# Side chains at the interface of a minibinder and a DinB family protein

The target was a DinB family protein from Pantoea.

Target sequence: MCRLTTLTLMKHKRWINAGMLTAIKGMNADRDQAERKGMLSLMHHIYTTDIGERASLTGGMHEYTALHSGRIPEAAALAMSMADCCRWHVDCLRHLSTDELDLQVPYRRADGKMTQSTAVLLAQVSEHDT

Starting minibinder sequence: MSLDEYLEELREEGDNGASAEDLARLFAQLLLIYMRSPKSRDRIEEVVEEMENSDSESVASIARLARYYMRQMARFQ

The two are predicted to dock like this:
């Protein structure tokens, strides 16, 4: 049963994300502007990846275009969005049956479609897969 | 805080059974140093890989996640 392990990894991801955003909020916006913007852009990229996986789990429609409008989000707003996305994935993992976790769902990438189990997609949010 | 001081604190906290939340905070600050100091990257990667092999599942799990973020930094930049 991979469910408990994946829940633990999602909790760890939540904490590291919170730590990263807290560190970004503590950076001097005038002195460290370029580095702060770079860190925010990285965290936003991770968020849009997680939102893309959520879209795959909900039927293949992606809903992240508003956050990827070319603007760098505020650190506090991004922190809330990433926490909400992580909470959604945790709730998903807790409420899905074993049969639902085994279902194959379409997973979209830029150049093609893939099929992946719901369990693997949820694990990918919490683990390092490329 | 210097990189050496940070790496020593990180190892010490991992060895002393620090909470996963405290370790995640230390790794988040390490990731900031990783982004800002390209010359420090090899040394940081070395320590993170060492901690990925820790007997503590919490330490290994958080180190693995930190390495994922480092890989995203390389792809993003």
């Amino acid at each position: 049963m991979c469910r408990l392990t994946t829940l633990t990894l999602m909790k760890h991801k939540r904490w590291i994300n919170a730590g990263m955003l807290t560190a970004i909020k503590g950076m001097n916006a005038d002195r460290d502007q370029a580095e702060r913007k770079g860190m925010l852009s990285l965290m936003h990229h991770i968020y849009t990846t997680d939102i893309g996986e959520r879209a795959s789990l909900t039927g293949g429609m992606h809903e992240y275009t508003a956050l990827h409008s070319g603007r760098i989000p505020e650190a506090a707003a991004l922190a809330m969005s990433m926490a909400d996305c992580c909470r959604w994935h945790v709730d998903c993992l807790r409420h899905l049956s074993t049969d639902e976790l085994d279902l194959q769902v379409p997973y979209r990438r830029a150049d093609g479609k893939m099929t992946q189990s719901t369990a693997v997609l949820l694990a990918q949010v919490s683990e390092h897969d490329t | 805080m210097s990189l050496d001081e940070y790496l020593e604190e990180l190892r010490e906290e991992g060895d002393n059974g620090a909470s996963a939340e405290d370790l995640a905070r230390l790794f988040a600050q390490l990731l900031l140093i990783y982004m800002r100091s390209p010359k420090s990257r090899d040394r940081i990667e070395e320590v993170v890989e060492e901690m990925e092999n820790s007997d503590s599942e919490s330490v290994a799990s958080i180190a693995r996640l930190a390495r994922y973020y480092m890989r995203q930094m390389a792809r993003f930049q």

All structures and binding effects described here were predicted by computation, and none was measured.

## Around the target's H12, I16 and N17

The first variant carried S61K, in the binder's helix 4, and its predicted binding was weaker than that of the starting design, which remained the parent. Serine had made a hydrogen bond to the target's H12. Lysine lay against the target's T8, L9 and H12 without that bond, suggesting that wider contact was a poor exchange for a well-placed hydroxyl.

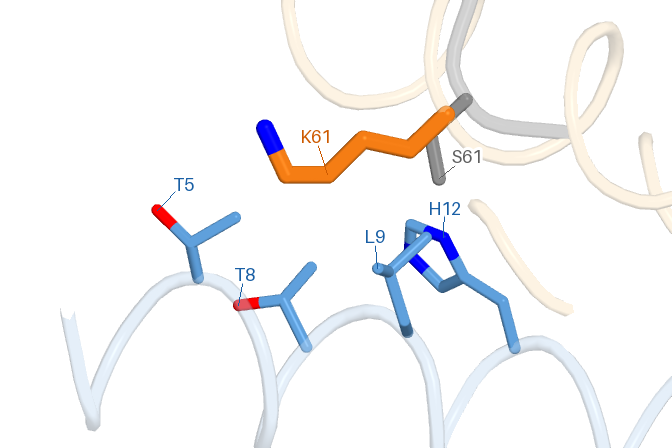
S61K beside the target's T8, L9 and H12, with the old side chain in gray, the new one in orange and target residues in blue. Only one of the repeated predictions is pictured each time, with dashes for its possible hydrogen bonds; only those that persist from model to model count as bonds in the text.

By the model's reckoning, A24L in the binder's helix 2 made a far weaker binder than the parent. Alanine had rested against the target's W15 and I16, whereas the leucine variant could not be placed reliably on the target. The helices probably approached too closely here for a branched side chain.

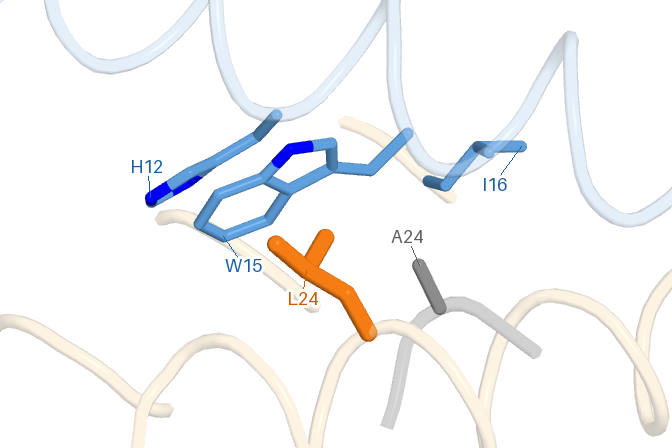
A24L with the target's H12, W15 and I16.

Our model suggested that Y69F, in helix 4, greatly hindered recognition of the target. The tyrosine had touched the target's I16, M43 and I46 and formed a hydrogen bond to its N17. Phenylalanine keeps the ring but lacks the hydroxyl, and it yielded no dependable complex. This pointed to a need for a polar partner for N17 amid otherwise nonpolar contacts.

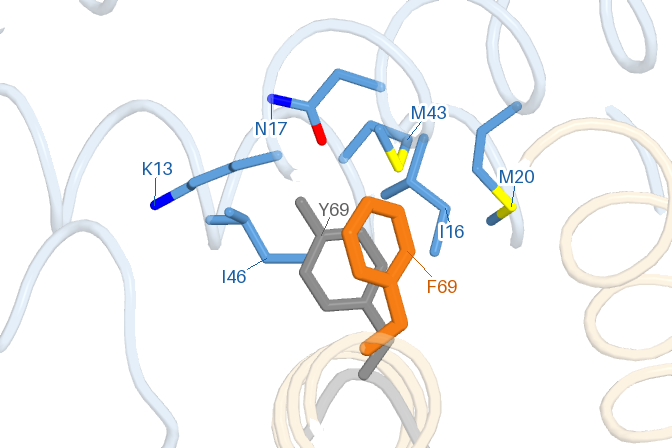
Y69F, superimposed on the parent's pose, with the target's I16, N17, M43 and I46.

## Along helix 2

For L32F, computed binding was on par with that of the parent, which was retained. Both side chains met the target's A23, M27 and M39, so this nonpolar patch apparently had room for a ring without rewarding it. Nearby, the binder's R36 gained a salt bridge to the target's E35, while its Y68 lost touch with the target's H128.

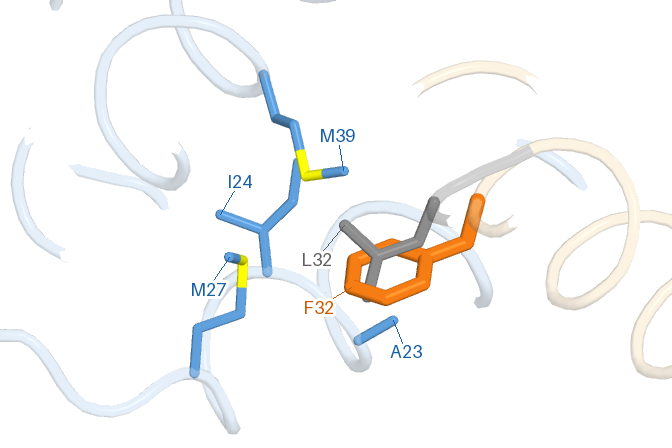
L32F with the target's A23, M27 and M39.

The model rated E21R about as good a binder as the parent, and it was not kept. Arginine leaned on the target's W15 just as glutamate had. The indifference to charge reversal suggested that this contact relied on the carbon stem common to both.

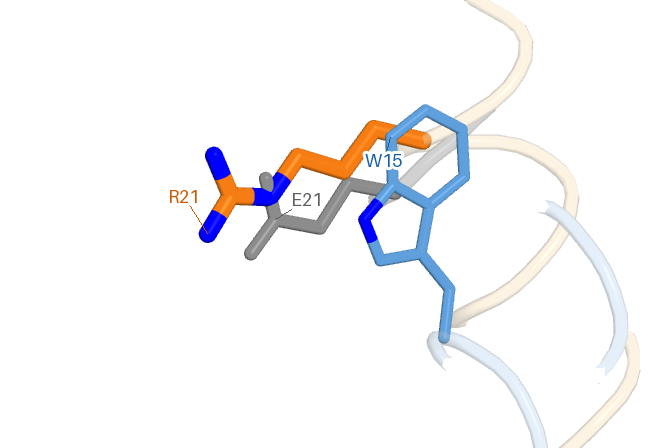
E21R beside the target's W15.

## Between the target's K13 and S126

Our model indicated that E21W/M35Q/L65R severely impaired recognition. In helix 2, W21 added contact with the target's A18, while Q35 kept the target's M39 but lost G38. In helix 4, L65 had touched the target's H12, K13 and I16. Arginine left H12 and formed hydrogen bonds to the target's H128 and S126 backbone, but brought its positive charge near K13. The binder's R36 also lost its salt bridge to the target's D32. Repulsion may have contributed, although no single substitution could be blamed.

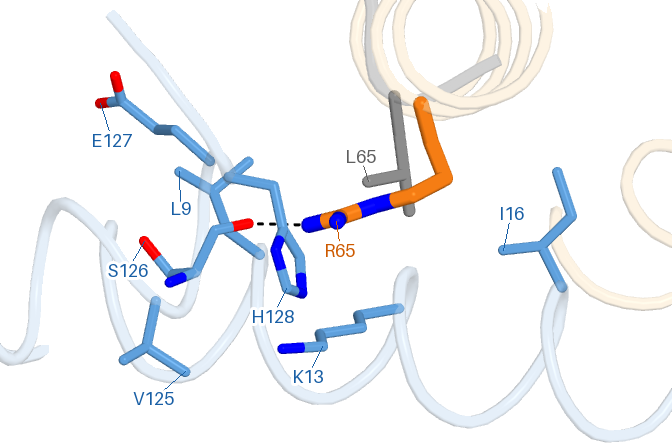
L65R with the target's K13, I16, S126 and H128.

With L65K alone, predicted binding was stronger than the parent's, and this variant became the new parent. Lysine preserved leucine's contacts with the target's H12, K13 and I16, extended to L9 and made a hydrogen bond to the S126 backbone. Positive charge was thus acceptable here, perhaps because a slender chain could cover the surface while its tip found a polar partner.

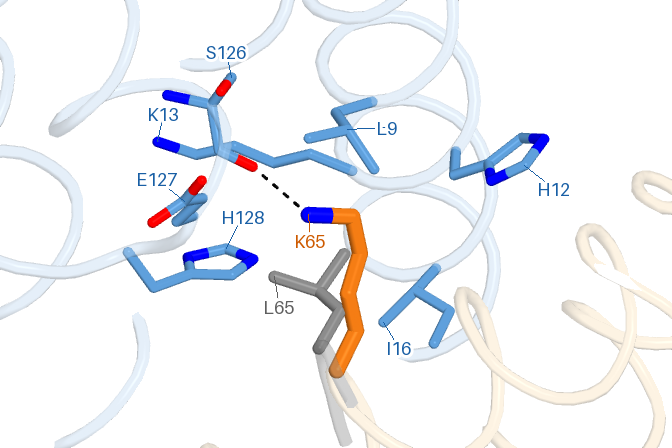
L65K with the target's L9, H12, K13, I16 and S126.

## Around the target's M20

Y69F, made again in this new parent, was by the model's estimate a much weaker binder. Tyrosine now also touched the target's M20, L42 and H128, and still held its hydrogen bond to N17. Once more, phenylalanine left the binding mode uncertain, reinforcing the inference that the hydroxyl mattered even with such extensive ring contact.

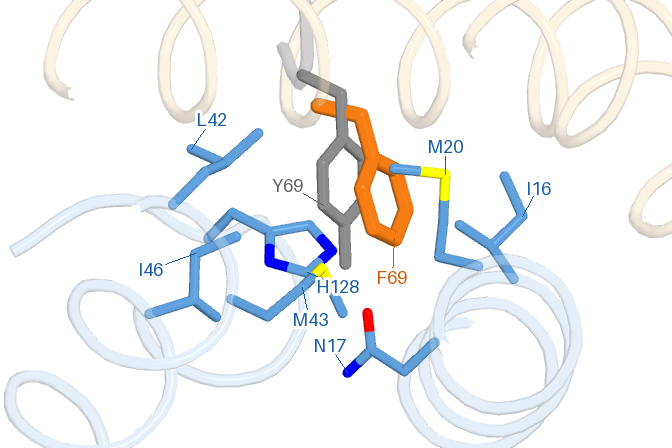
Y69F, overlaid on the parent's pose, with the target's I16, N17, M20 and L42.

The calculations suggested that A28I/Q29M/L31F, all in helix 2, strongly hindered recognition. The binder's A28 had sat against the target's G19 and M20, L31 had touched M20, and Q29 had only grazed the target's A23. No reliable complex emerged. A helical glycine lets a partner approach closely, so crowding opposite G19 was plausible, though the substitutions were not separated.

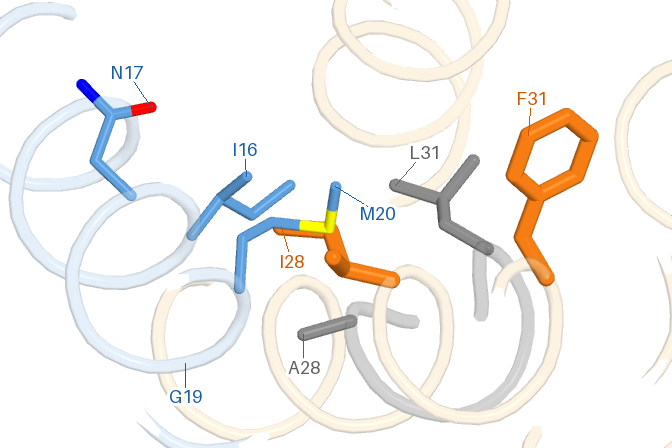
A28I and L31F, superimposed on the parent's pose, with the target's G19 and M20.

## Helix 4, from the target's H45 to its H12

The Q72E/M73N/F76L variant was predicted to bind more strongly than the parent and replaced it. The binder's Q72 had touched the target's L42, whereas E72 formed a hydrogen bond to H45 and touched I46. N73 kept methionine's contact with L42 but gave up the target's M39, and L76 met L42 and H45 as phenylalanine had. A carboxylate suits a histidine partner, but the gain could be credited only to the set.

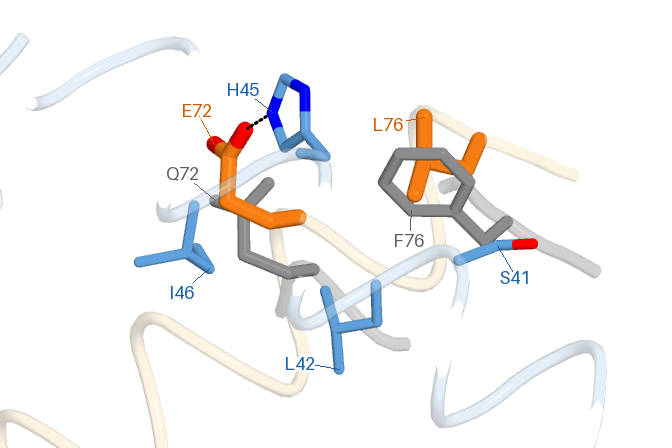
Q72E and F76L with the target's L42, H45 and I46.

According to the model, A20P/S61F/N73Y was a far weaker binder than the parent. In helix 2, P20 kept the target's W15 but lost H12. F61 traded serine's hydrogen bond to H12 for contact with the target's L9, H12 and I16, and Y73 only skimmed its G38 and L42. The binder's K65 also left H12. Disruption around this histidine echoed S61K, without identifying which substitution was responsible.

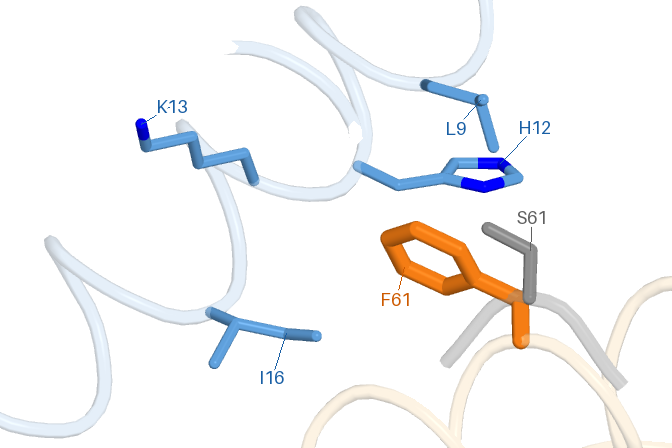
S61F with the target's L9, H12 and I16.

Our model suggested that K65I enhanced recognition, and it was carried forward. Isoleucine gave up lysine's contact with the target's H128 and its hydrogen bond to the S126 backbone. It kept H12, K13 and I16 and regained L9, which lysine no longer reached in this parent. Elsewhere, the binder's R36 gained a salt bridge to the target's E35, and its R64 met the target's E127. Since the starting leucine was also nonpolar, shape and reach toward L9 seemed a better explanation than hydrophobicity alone.

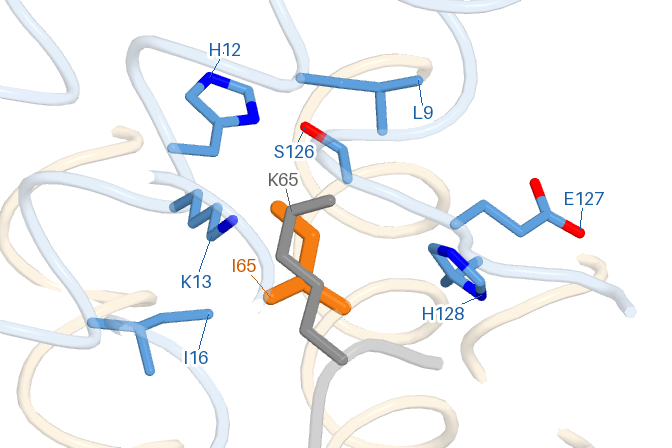
K65I with the target's L9, H12, K13, I16 and S126.

## Facing the target's W15, I16 and M20

For L31A, in helix 2, computed binding was much weaker than the parent's. Leucine had lain against the target's M20, and with alanine the model could not settle on a complex. Shortening the side chain probably removed nonpolar cover from the methionine, and may also have loosened the binder's own core.

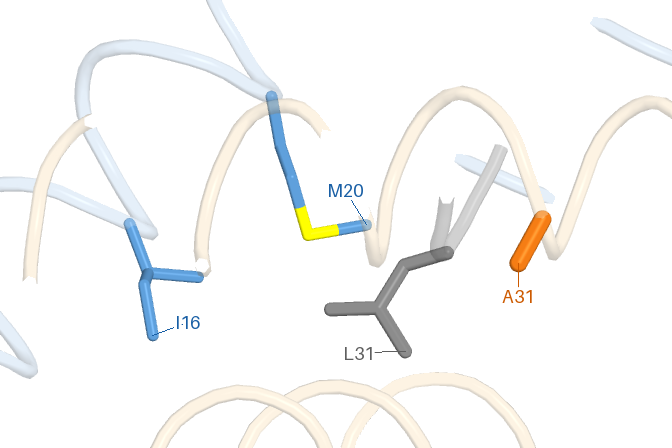
L31A, overlaid on the parent's pose, with the target's I16 and M20.

The model judged S61Y/I62A/Y69Q a far poorer binder than the parent and gave it no trustworthy placement. These helix 4 substitutions replaced the serine bonded to the target's H12, the isoleucine touching H12 and I16, and the tyrosine bonded to N17. Glutamine can form hydrogen bonds, but it could hardly reproduce the ring's contacts with the target's I16, M20, M43 and I46. Any of these changes may have contributed.

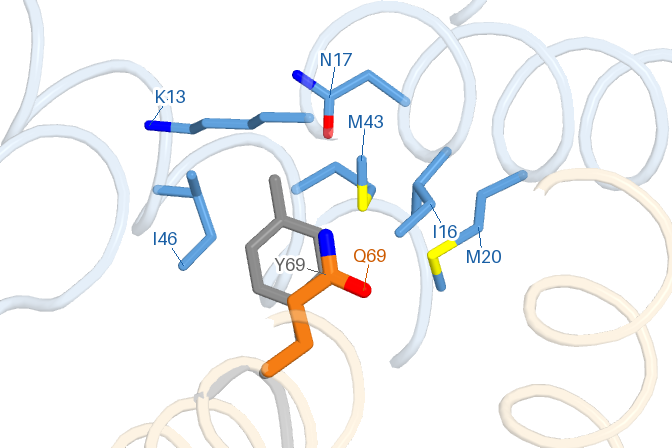
Y69Q, superimposed on the parent's pose, with the target's I16, N17, M20, M43 and I46.

Our model indicated that A20P alone left recognition essentially unchanged, so the parent stayed. Proline touched the target's H12 and W15 as alanine had, and is often tolerated near the beginning of a helix. Although the parent had since changed, this made proline a less likely cause of the A20P/S61F/N73Y result.

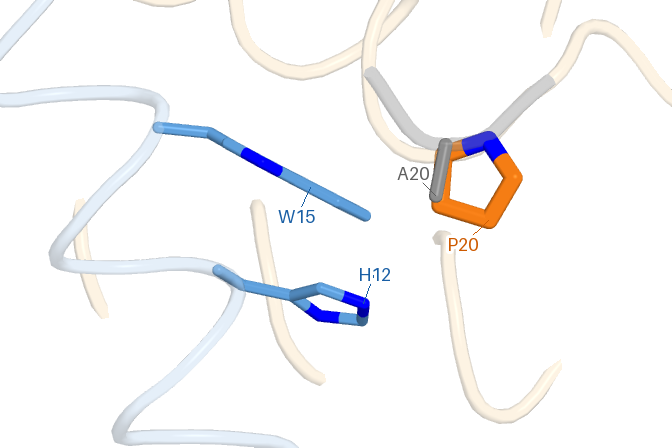
A20P with the target's H12 and W15.

With A24M, predicted binding fell below that of the parent. Methionine kept alanine's contact with the target's W15 but lost I16, while the binder's A20 parted from the target's H12 and its E21 from W15. As with leucine, extra bulk seemed to hold the helices apart. Methionine's flexibility may explain the milder penalty, though the parents differed.

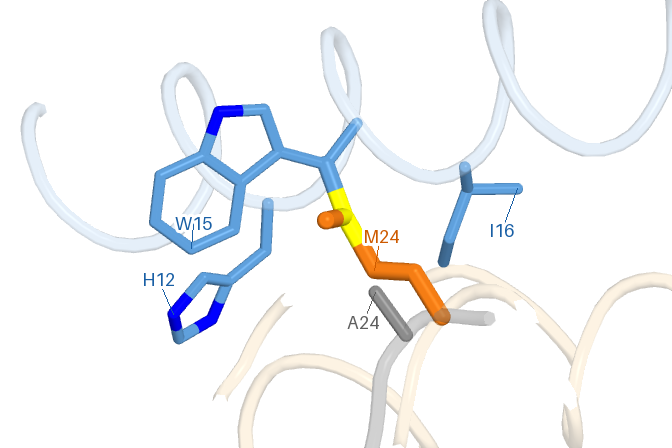
A24M with the target's H12, W15 and I16.

## Polar contacts at the target's H12 and E35

By the model's reckoning, R36N/I65S/Y68F bound about as well as the parent, and it was not adopted. In helix 2, N36 still touched the target's E35 but lost arginine's salt bridge. In helix 4, F68 kept the target's I46 and H128 but not S126. S65 gave up the target's L9, K13 and I16, yet formed a hydrogen bond to H12 as the binder's S61 lost its own. The binder's Y69 also gained a hydrogen bond to the K13 backbone. These bonds may have compensated, but the contacts did not fully explain the even outcome.

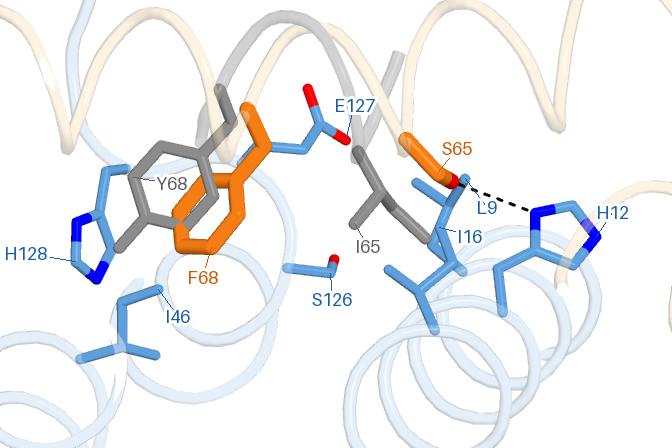
I65S and Y68F with the target's H12, I16, I46 and H128.

The model suggested that A20G/L32R/E72F hindered recognition. G20 scarcely reached the target's H12 and W15, which alanine had touched. R32 kept leucine's contact with the target's M39 and added salt bridges to D32 and E35, while the binder's R36 lost contact with E35 and M39. F72 spread over the target's L42, H45, I46 and T49 but lost glutamate's hydrogen bond to H45. The bond to H12 also passed from the binder's S61 to its S58. The added contacts apparently failed to offset the combined losses.

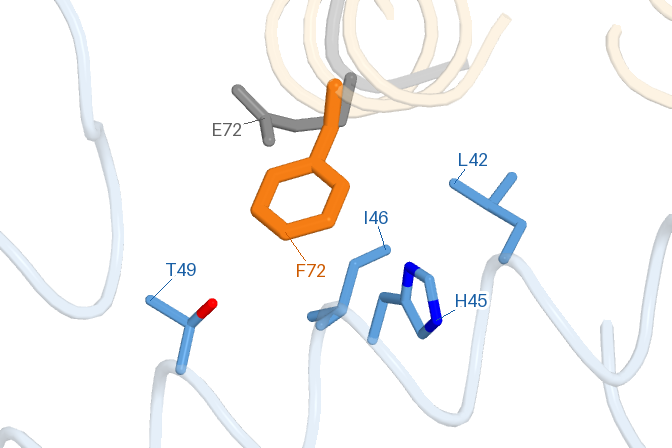
E72F with the target's L42, H45, I46 and T49.

For S58N, in helix 4, computed binding matched the parent's, and the serine was retained. It had only brushed the target's H12. Asparagine made fuller contact without adding a hydrogen bond, which suggested that a little more contact at this edge was worth little.

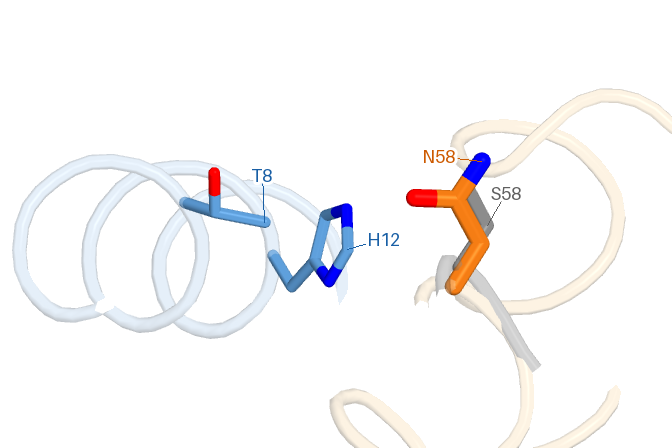
S58N with the target's T8 and H12.

## What the target wants from a binder

The best design carried L65I/Q72E/M73N/F76L relative to the start, and it was predicted to bind far more strongly, with a confidently modelled interface.

Final sequence: MSLDEYLEELREEGDNGASAEDLARLFAQLLLIYMRSPKSRDRIEEVVEEMENSDSESVASIARIARYYMRENARLQ

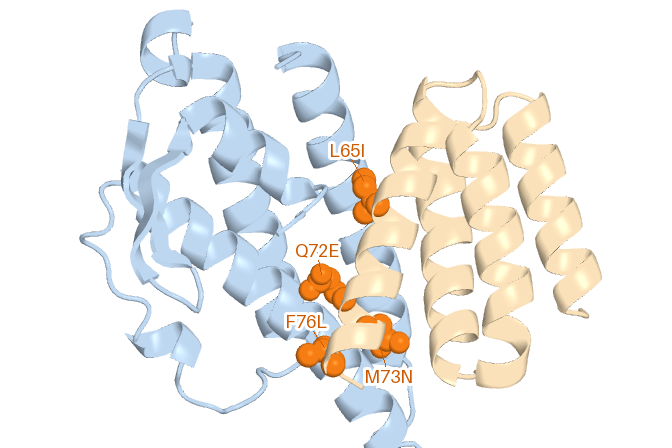
The final complex, with the target in pale blue, the binder in pale orange and side chains that differ from the start as orange spheres.

On the binder's helix 4, the predictions favored tyrosine at position 69, with its ring among the target's I16, M20, M43 and I46 and its hydroxyl at N17. They favored a small hydrogen-bonding partner for the target's H12, supplied by S61. At position 65, isoleucine covering the target's L9, H12, K13 and I16 did best among single substitutions, although serine was tolerated in one combination. E72, N73 and L76 were favored as a set against the target's L42 and H45.

On helix 2, the predictions favored alanine at position 24, against the target's W15 and I16, and leucine at 31, against M20. Alanine at 28, opposite the target's G19, also appeared worth keeping, on less direct evidence. Binder positions 20, 21 and 32, like 58 in helix 4, each accepted a substitution without predicted gain.

The changes to avoid, by these predictions, were enlarging the binder's A24 or S61, shortening L31 and removing the hydroxyl of Y69. Close fit and well-placed hydrogen bonds generally appeared to matter more than added bulk.